Interviewer: The target is F420-dependent NADP reductase from Methanothermobacter marburgensis: MKIAVLGGTGDQGLGLALRLALAGEEVIIGSRDAEKAVSAAQKVLEIAERDDLKVKGATNAEAAEEAEVAILTVPLQAQMATLGSVKEAIKGKVLIDATVPIDSCLGGSAVRYIDLWDGSAAERAARFLEDQGTRVAAAFNNISASALLDITGPVDCDCLIASDHRDALDLASELAEKIDGVRAIDCGGLENARVIEKITPLLINLNIKNRIRNAGIRITNLPE

The starting nanobody, numbered sequentially along its chain, is: QVQLQESGGGLVQPGGSLRLSCAASGFTFGDYDMYWVRQAPEKGLEWVSTISAGGLITYYKDSVKGRFTVSRDNAKNTLYLQMNSLKPEDAAQYYCAAENNYSEDDEDYRGQGTQVTVSS

In silico complex, binder last:
Amino acid sequence: MKIAVLGGTGDQGLGLALRLALAGEEVIIGSRDAEKAVSAAQKVLEIAERDDLKVKGATNAEAAEEAEVAILTVPLQAQMATLGSVKEAIKGKVLIDATVPIDSCLGGSAVRYIDLWDGSAAERAARFLEDQGTRVAAAFNNISASALLDITGPVDCDCLIASDHRDALDLASELAEKIDGVRAIDCGGLENARVIEKITPLLINLNIKNRIRNAGIRITNLPE
Amino acid sequence: QVQLQESGGGLVQPGGSLRLSCAASGFTFGDYDMYWVRQAPEKGLEWVSTISAGGLITYYKDSVKGRFTVSRDNAKNTLYLQMNSLKPEDAAQYYCAAENNYSEDDEDYRGQGTQVTVSS
């Protein structure tokens, strides 16, 4: 399927684009700057050491318009501006929100969760898009960008997914399962993004404490 | 308040090297893609290199690829540009910048620049 990765020139977004392209999906990397997005698409080909992957770059709006599903990978500070720029293009589509409301603190903890009035970044996106028929899922928040970019091995992390819409949940799960080593975990309604988004700062702080880059999480004892 | 302070510019002969530094404060440095732009006299700003917020991905203008290396130290809130095999066409005012994506009207953060001069 055609997948837009909005703001996909950064660590997380490029990692997702790389893994989905390697799985055979058609990926359109979005950015404010189309030239930077084109450069990011070339970076995917370089990292994969392949020139036959279906990956290209465009502006966020162009990527969202062409795609069947959009993944939002921008930092919190860019969430609303980016959603505004693509709101019409994602009307009636699924949006997967990987945004984590975190703050990298000077002199204190390496990162902290930012409490939002909406409860979570995903719930804020859903409220903003409510009148557009866009169905929102929270996913990919807890997967290490380093792990995604290191294609020498599988990603050792479960993908925790929350949505109020069955089709958004199923689509996010399908995409997550295409990433080697990743298992999709249905975490229930979108309000569970409040917990899911908090796992990211925990894993980042564990990375810093242990001088690693790829801490992940596995939910044990679930039925297969 | 946001501050970006470049240093390390100077006069160098063709083929020489310089290392630019950019000290950042007043914003969450580790959340921003950082980049270098340069401006020669009577020319517009020219993008040189970008490094992702986590430092995992680097991008270069074709004319500097292989000669310049961008890096960052998020613990020190510092961006670097190692410039090797400098050419006269690399002479410019070099600016450190942070990509600001919060609204379409917001400008990127940019420092005051440091001058690189290449002369025989």

Designer: All structures and binding outcomes here are computed predictions, not measurements.

Interviewer: Estimate whether E99Q, in the binder's CDR3, improves, impairs or maintains binding.

Designer: It likely maintains predicted binding, so the starting design remains the running best. Binder Glu99 forms a salt bridge with target Lys36, and the neutral glutamine keeps a hydrogen bond to that lysine, while contacts around target Arg32 rearrange. A polar partner seems to be enough here.

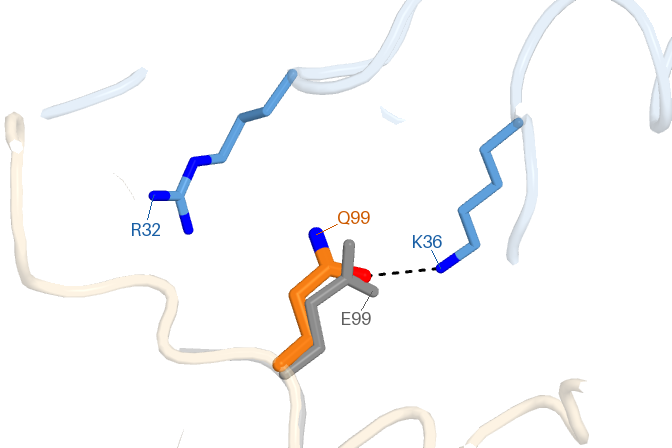
E99Q is shown with the old side chain in gray, the new one in orange, and target Arg32 and Lys36 in blue. In every panel, a dashed line is a polar contact in that particular model; the description keeps to bonds found in a majority of the models.

Interviewer: Does Y59W, in CDR2, make this a weaker binder?

Designer: Yes, a far weaker one in the prediction, so Tyr59 stays. The tyrosine hydrogen-bonds to the backbone of target Thr9 and rests against the target's helical Ser39, Ala40 and Lys43. Tryptophan yields no reliable bound structure. It may be too bulky, and it lacks the hydroxyl.

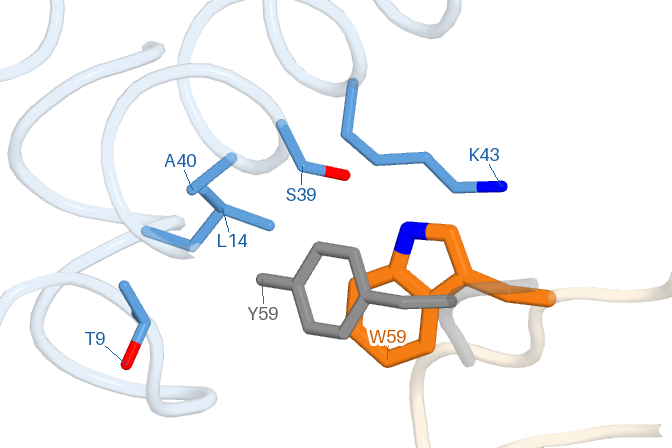
Y59W is shown with target Thr9, Leu14, Ser39, Ala40 and Lys43.

Interviewer: Does Y59M reduce binding?

Designer: Yes, it sharply reduces predicted binding and is dropped. Again the binder cannot be placed with confidence. Flexible methionine has neither ring nor hydroxyl, which suggests that the site needs tyrosine's particular shape and hydrogen bond, beyond mere hydrophobicity.

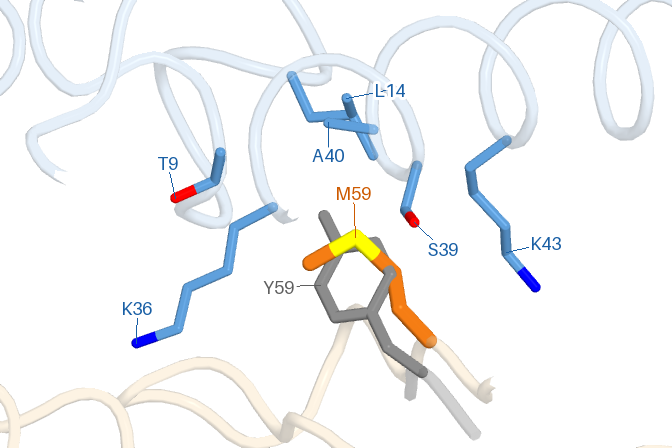
Y59M is shown with target Thr9, Ser39, Ala40 and Lys43.

Interviewer: Indicate whether T28P, in CDR1, raises, lowers or preserves binding.

Designer: It preserves computed binding and is not carried forward. Binder Thr28 hydrogen-bonds to target Asp103 and touches Ser104, whereas proline makes no lasting contact. Those interactions may matter little, or gains elsewhere may offset them, including a salt bridge from binder Lys61 to target Glu35.

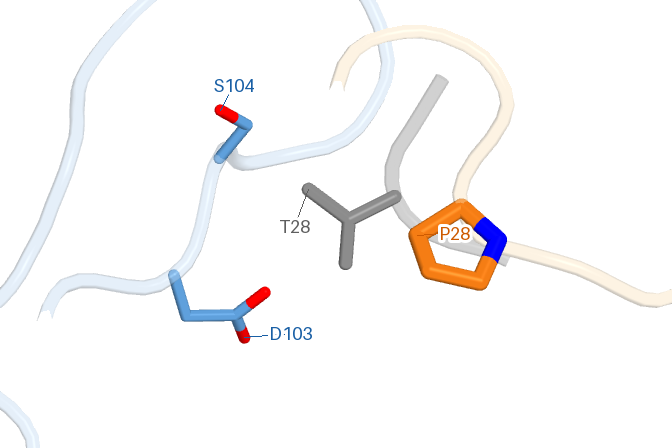
T28P is shown with target Asp103 and Ser104.

Interviewer: Is D31F, also in CDR1, an upgrade over the running best?

Designer: Yes, it's a predicted upgrade and becomes the running best. Binder Asp31 hydrogen-bonds to target Ser104 but puts its negative charge close to target Asp103. Phenylalanine instead lies against the target's Ile102 and Asp103. Relief of repulsion, new packing or both could explain the gain, which comes despite binder Asn101 losing its hydrogen bond to target Arg32.

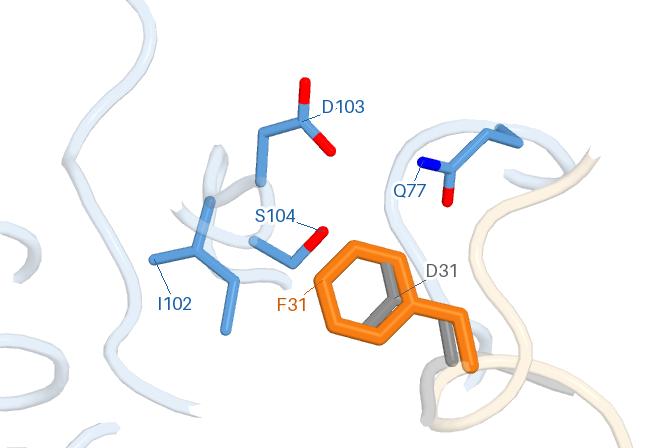
D31F is shown with target Gln77, Ile102, Asp103 and Ser104.

Interviewer: What is your verdict on T28L: a help, a hindrance or neither?

Designer: Neither, in the prediction, so Thr28 stays. In this background, threonine and leucine both only graze target Asp103 and Ser104, so the larger hydrophobic side chain apparently has little to bury against. Binder Asn101 regains its hydrogen bond to target Arg32, with no net benefit.

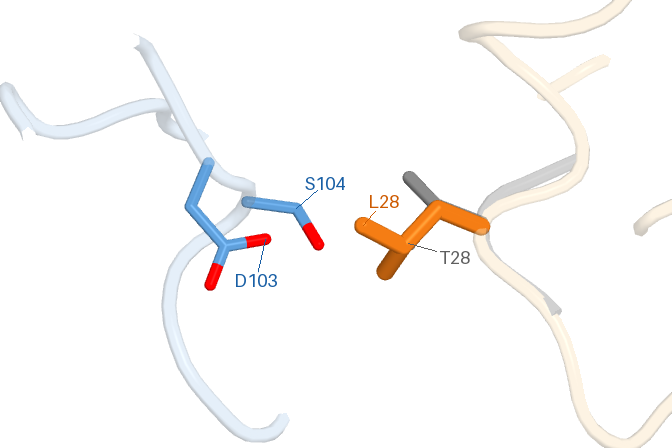
T28L is shown with target Asp103 and Ser104.

Interviewer: Estimate whether T58D, in CDR2, improves, impairs or maintains binding.

Designer: It is expected to improve binding slightly, and this variant becomes the running best. The backbone of binder Thr58 already hydrogen-bonds to target Lys43. Aspartate keeps that bond and adds a salt bridge to the same lysine, which plausibly accounts for the small gain.

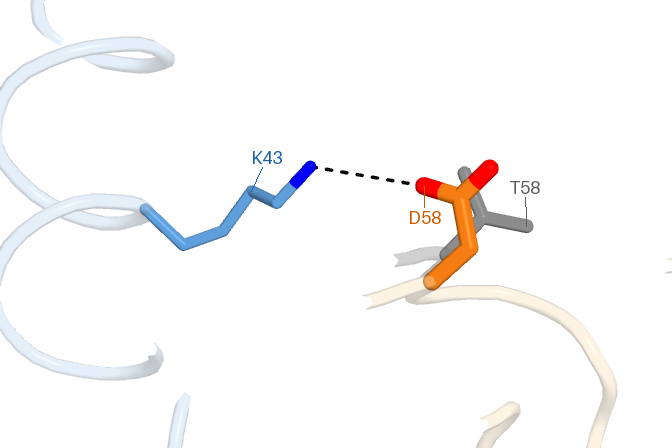
T58D is shown with target Lys43.

Interviewer: Does the neighbouring mutation I57V make this a weaker binder?

Designer: Not weaker; it is predicted to be stronger, in fact, and joins the running best. Binder Ile57 touches target Asp11, Leu14, Lys43 and Leu149. The smaller valine keeps only the leucines, a good hydrophobic match. Elsewhere, binder Thr50 meets target Lys36 and binder Lys61 pairs with target Glu35. Trimming the side chain may let the surrounding surface settle better.

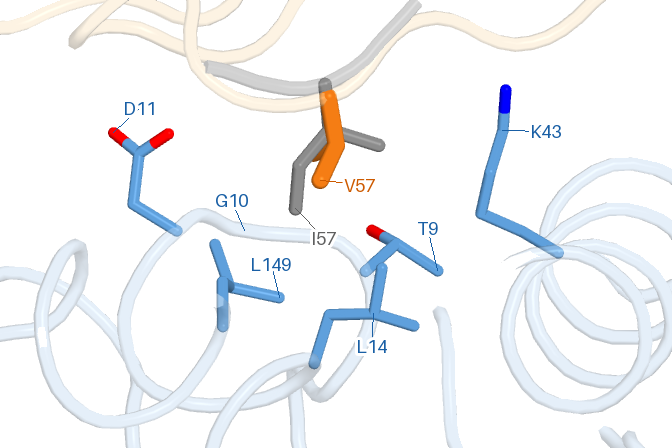
I57V is shown with target Asp11, Leu14, Lys43 and Leu149.

Interviewer: Does D58T, restoring the threonine, reduce binding?

Designer: Yes, it reduces modelled binding, so Asp58 stays. The backbone hydrogen bond to target Lys43 survives, but the salt bridge goes, and other contacts shift. Together with T58D, this supports a negative charge here whether binder position 57 holds isoleucine or valine.

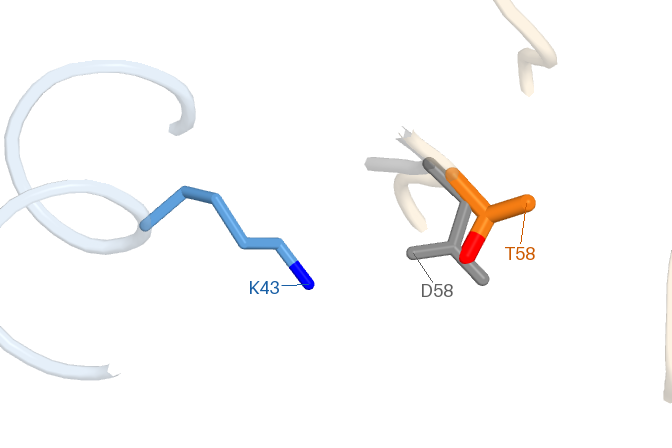
D58T is shown with target Lys43.

Interviewer: Indicate whether Y59H raises, lowers or preserves binding.

Designer: It lowers predicted binding greatly and is set aside. Like tyrosine, histidine hydrogen-bonds to the backbone of target Thr9, and it adds a bond to target Ala40. However, it no longer lies against target Lys43, and binder Asp58 loses its backbone bond to that lysine. Hydrogen bonding alone seems insufficient: all the replacements tried point to a need for tyrosine's combination of reach, ring and hydroxyl.

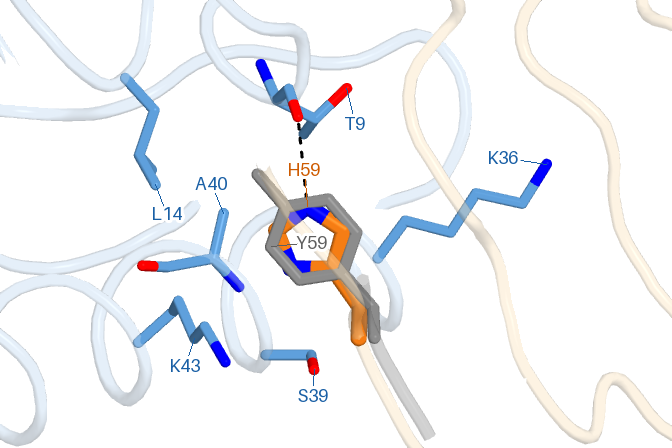
Y59H is shown with target Thr9, Ser39, Ala40 and Lys43.

Interviewer: Is F31N an upgrade over the running best?

Designer: No, it's computed to be a sideways move, and Phe31 stays. The ring now covers target Ile102, Asp103, Ser104 and Val111. Asparagine trades that packing for a hydrogen bond to target Ser104 and a backbone bond to target Gln77, while binder Glu99 gains a salt bridge to target Arg32. Since a small neutral residue does about as well, the benefit of D31F may come mostly from removing the charge.

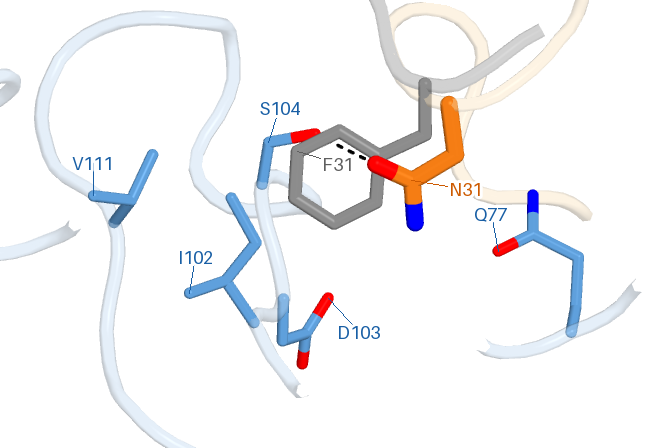
F31N is shown with target Gln77, Ile102, Asp103, Ser104 and Val111.

Interviewer: What is your verdict on L56E, in CDR2: a help, a hindrance or neither?

Designer: A large hindrance to predicted binding, so Leu56 stays. The leucine nestles among target Asp11, Ala145, Ser146, Leu149 and Arg213, with a backbone hydrogen bond to Asp11. Glutamate gains a salt bridge to Arg213 and a hydrogen bond to Ser146, but loses the backbone bond and the Ala145 contact. Placing a carboxylate in a partly hydrophobic site beside acidic Asp11 probably costs more than the new bonds return.

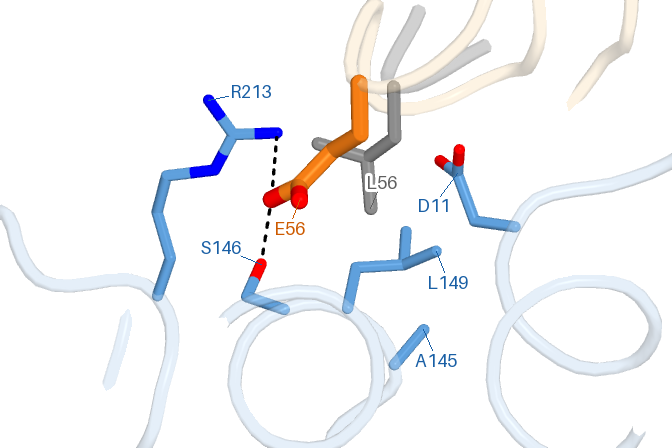
L56E is shown with target Asp11, Ala145, Ser146, Leu149 and Arg213.

Interviewer: Estimate whether N101D, in CDR3, improves, impairs or maintains binding.

Designer: It is expected to impair binding and is not kept. Binder Asn101 hydrogen-bonds to target Arg32 and touches Ala78. Aspartate forms a salt bridge with the arginine but leaves the alanine, and some packing elsewhere disappears. The contacts don't clearly explain the drop, though stripping water from a charged group may contribute.

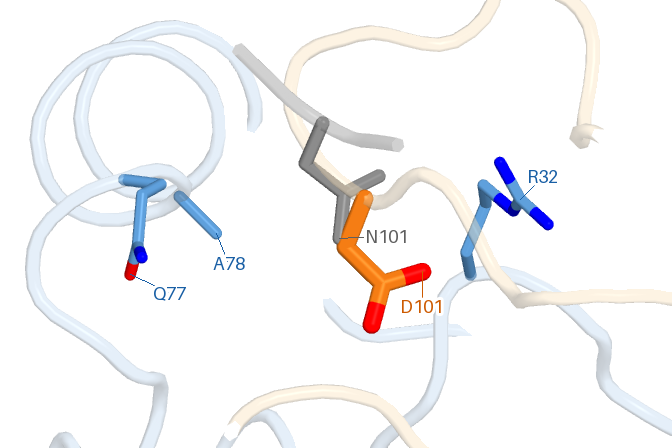
N101D is shown with target Arg32, Gln77 and Ala78.

Interviewer: Does Y102D, also in CDR3, make this a weaker binder?

Designer: Not weaker, just about equivalent in the prediction, so the running best is unchanged. Binder Tyr102 leans on target Gln77, while aspartate finds no consistent partner. Other contacts come and go, so the ring's contribution seems small or easily replaced.

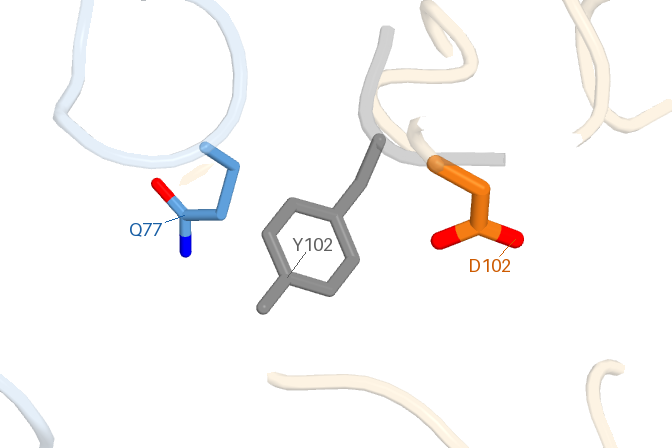
Y102D is shown with target Gln77.

Interviewer: Which design comes out best overall?

Designer: The variant carrying D31F/I57V/T58D: QVQLQESGGGLVQPGGSLRLSCAASGFTFGFYDMYWVRQAPEKGLEWVSTISAGGLVDYYKDSVKGRFTVSRDNAKNTLYLQMNSLKPEDAAQYYCAAENNYSEDDEDYRGQGTQVTVSS

It is predicted to bind far better than the start, with moderate confidence in the modelled interface.

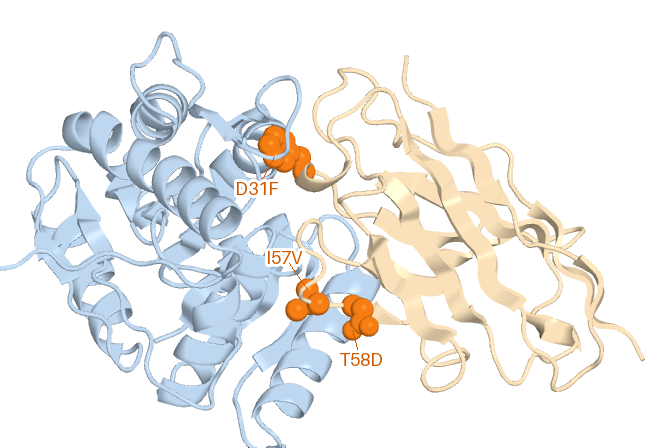
The final complex is shown with the target in pale blue, the binder in pale orange, and the D31F/I57V/T58D side chains as orange spheres.

Interviewer: What does this target want from a binder?

Designer: The predictions favor an interface anchored by CDR2. That means tyrosine at binder position 59, spanning target Thr9 and the helix bearing Lys43, and leucine at 56 beside target Asp11 and Leu149. They also favor compact valine at 57 against target Leu14 and Leu149, and aspartate at 58 to pair with target Lys43. At binder position 31, neutral phenylalanine and asparagine fare similarly, while 28, 99 and 102 tolerate the mutations tried.

They disfavor replacing binder Tyr59 or putting acidic side chains at binder positions 31, 56 and 101. A new salt bridge appears to help when it adds to existing contacts, as at 58, but not when it displaces them, as at 56 and 101.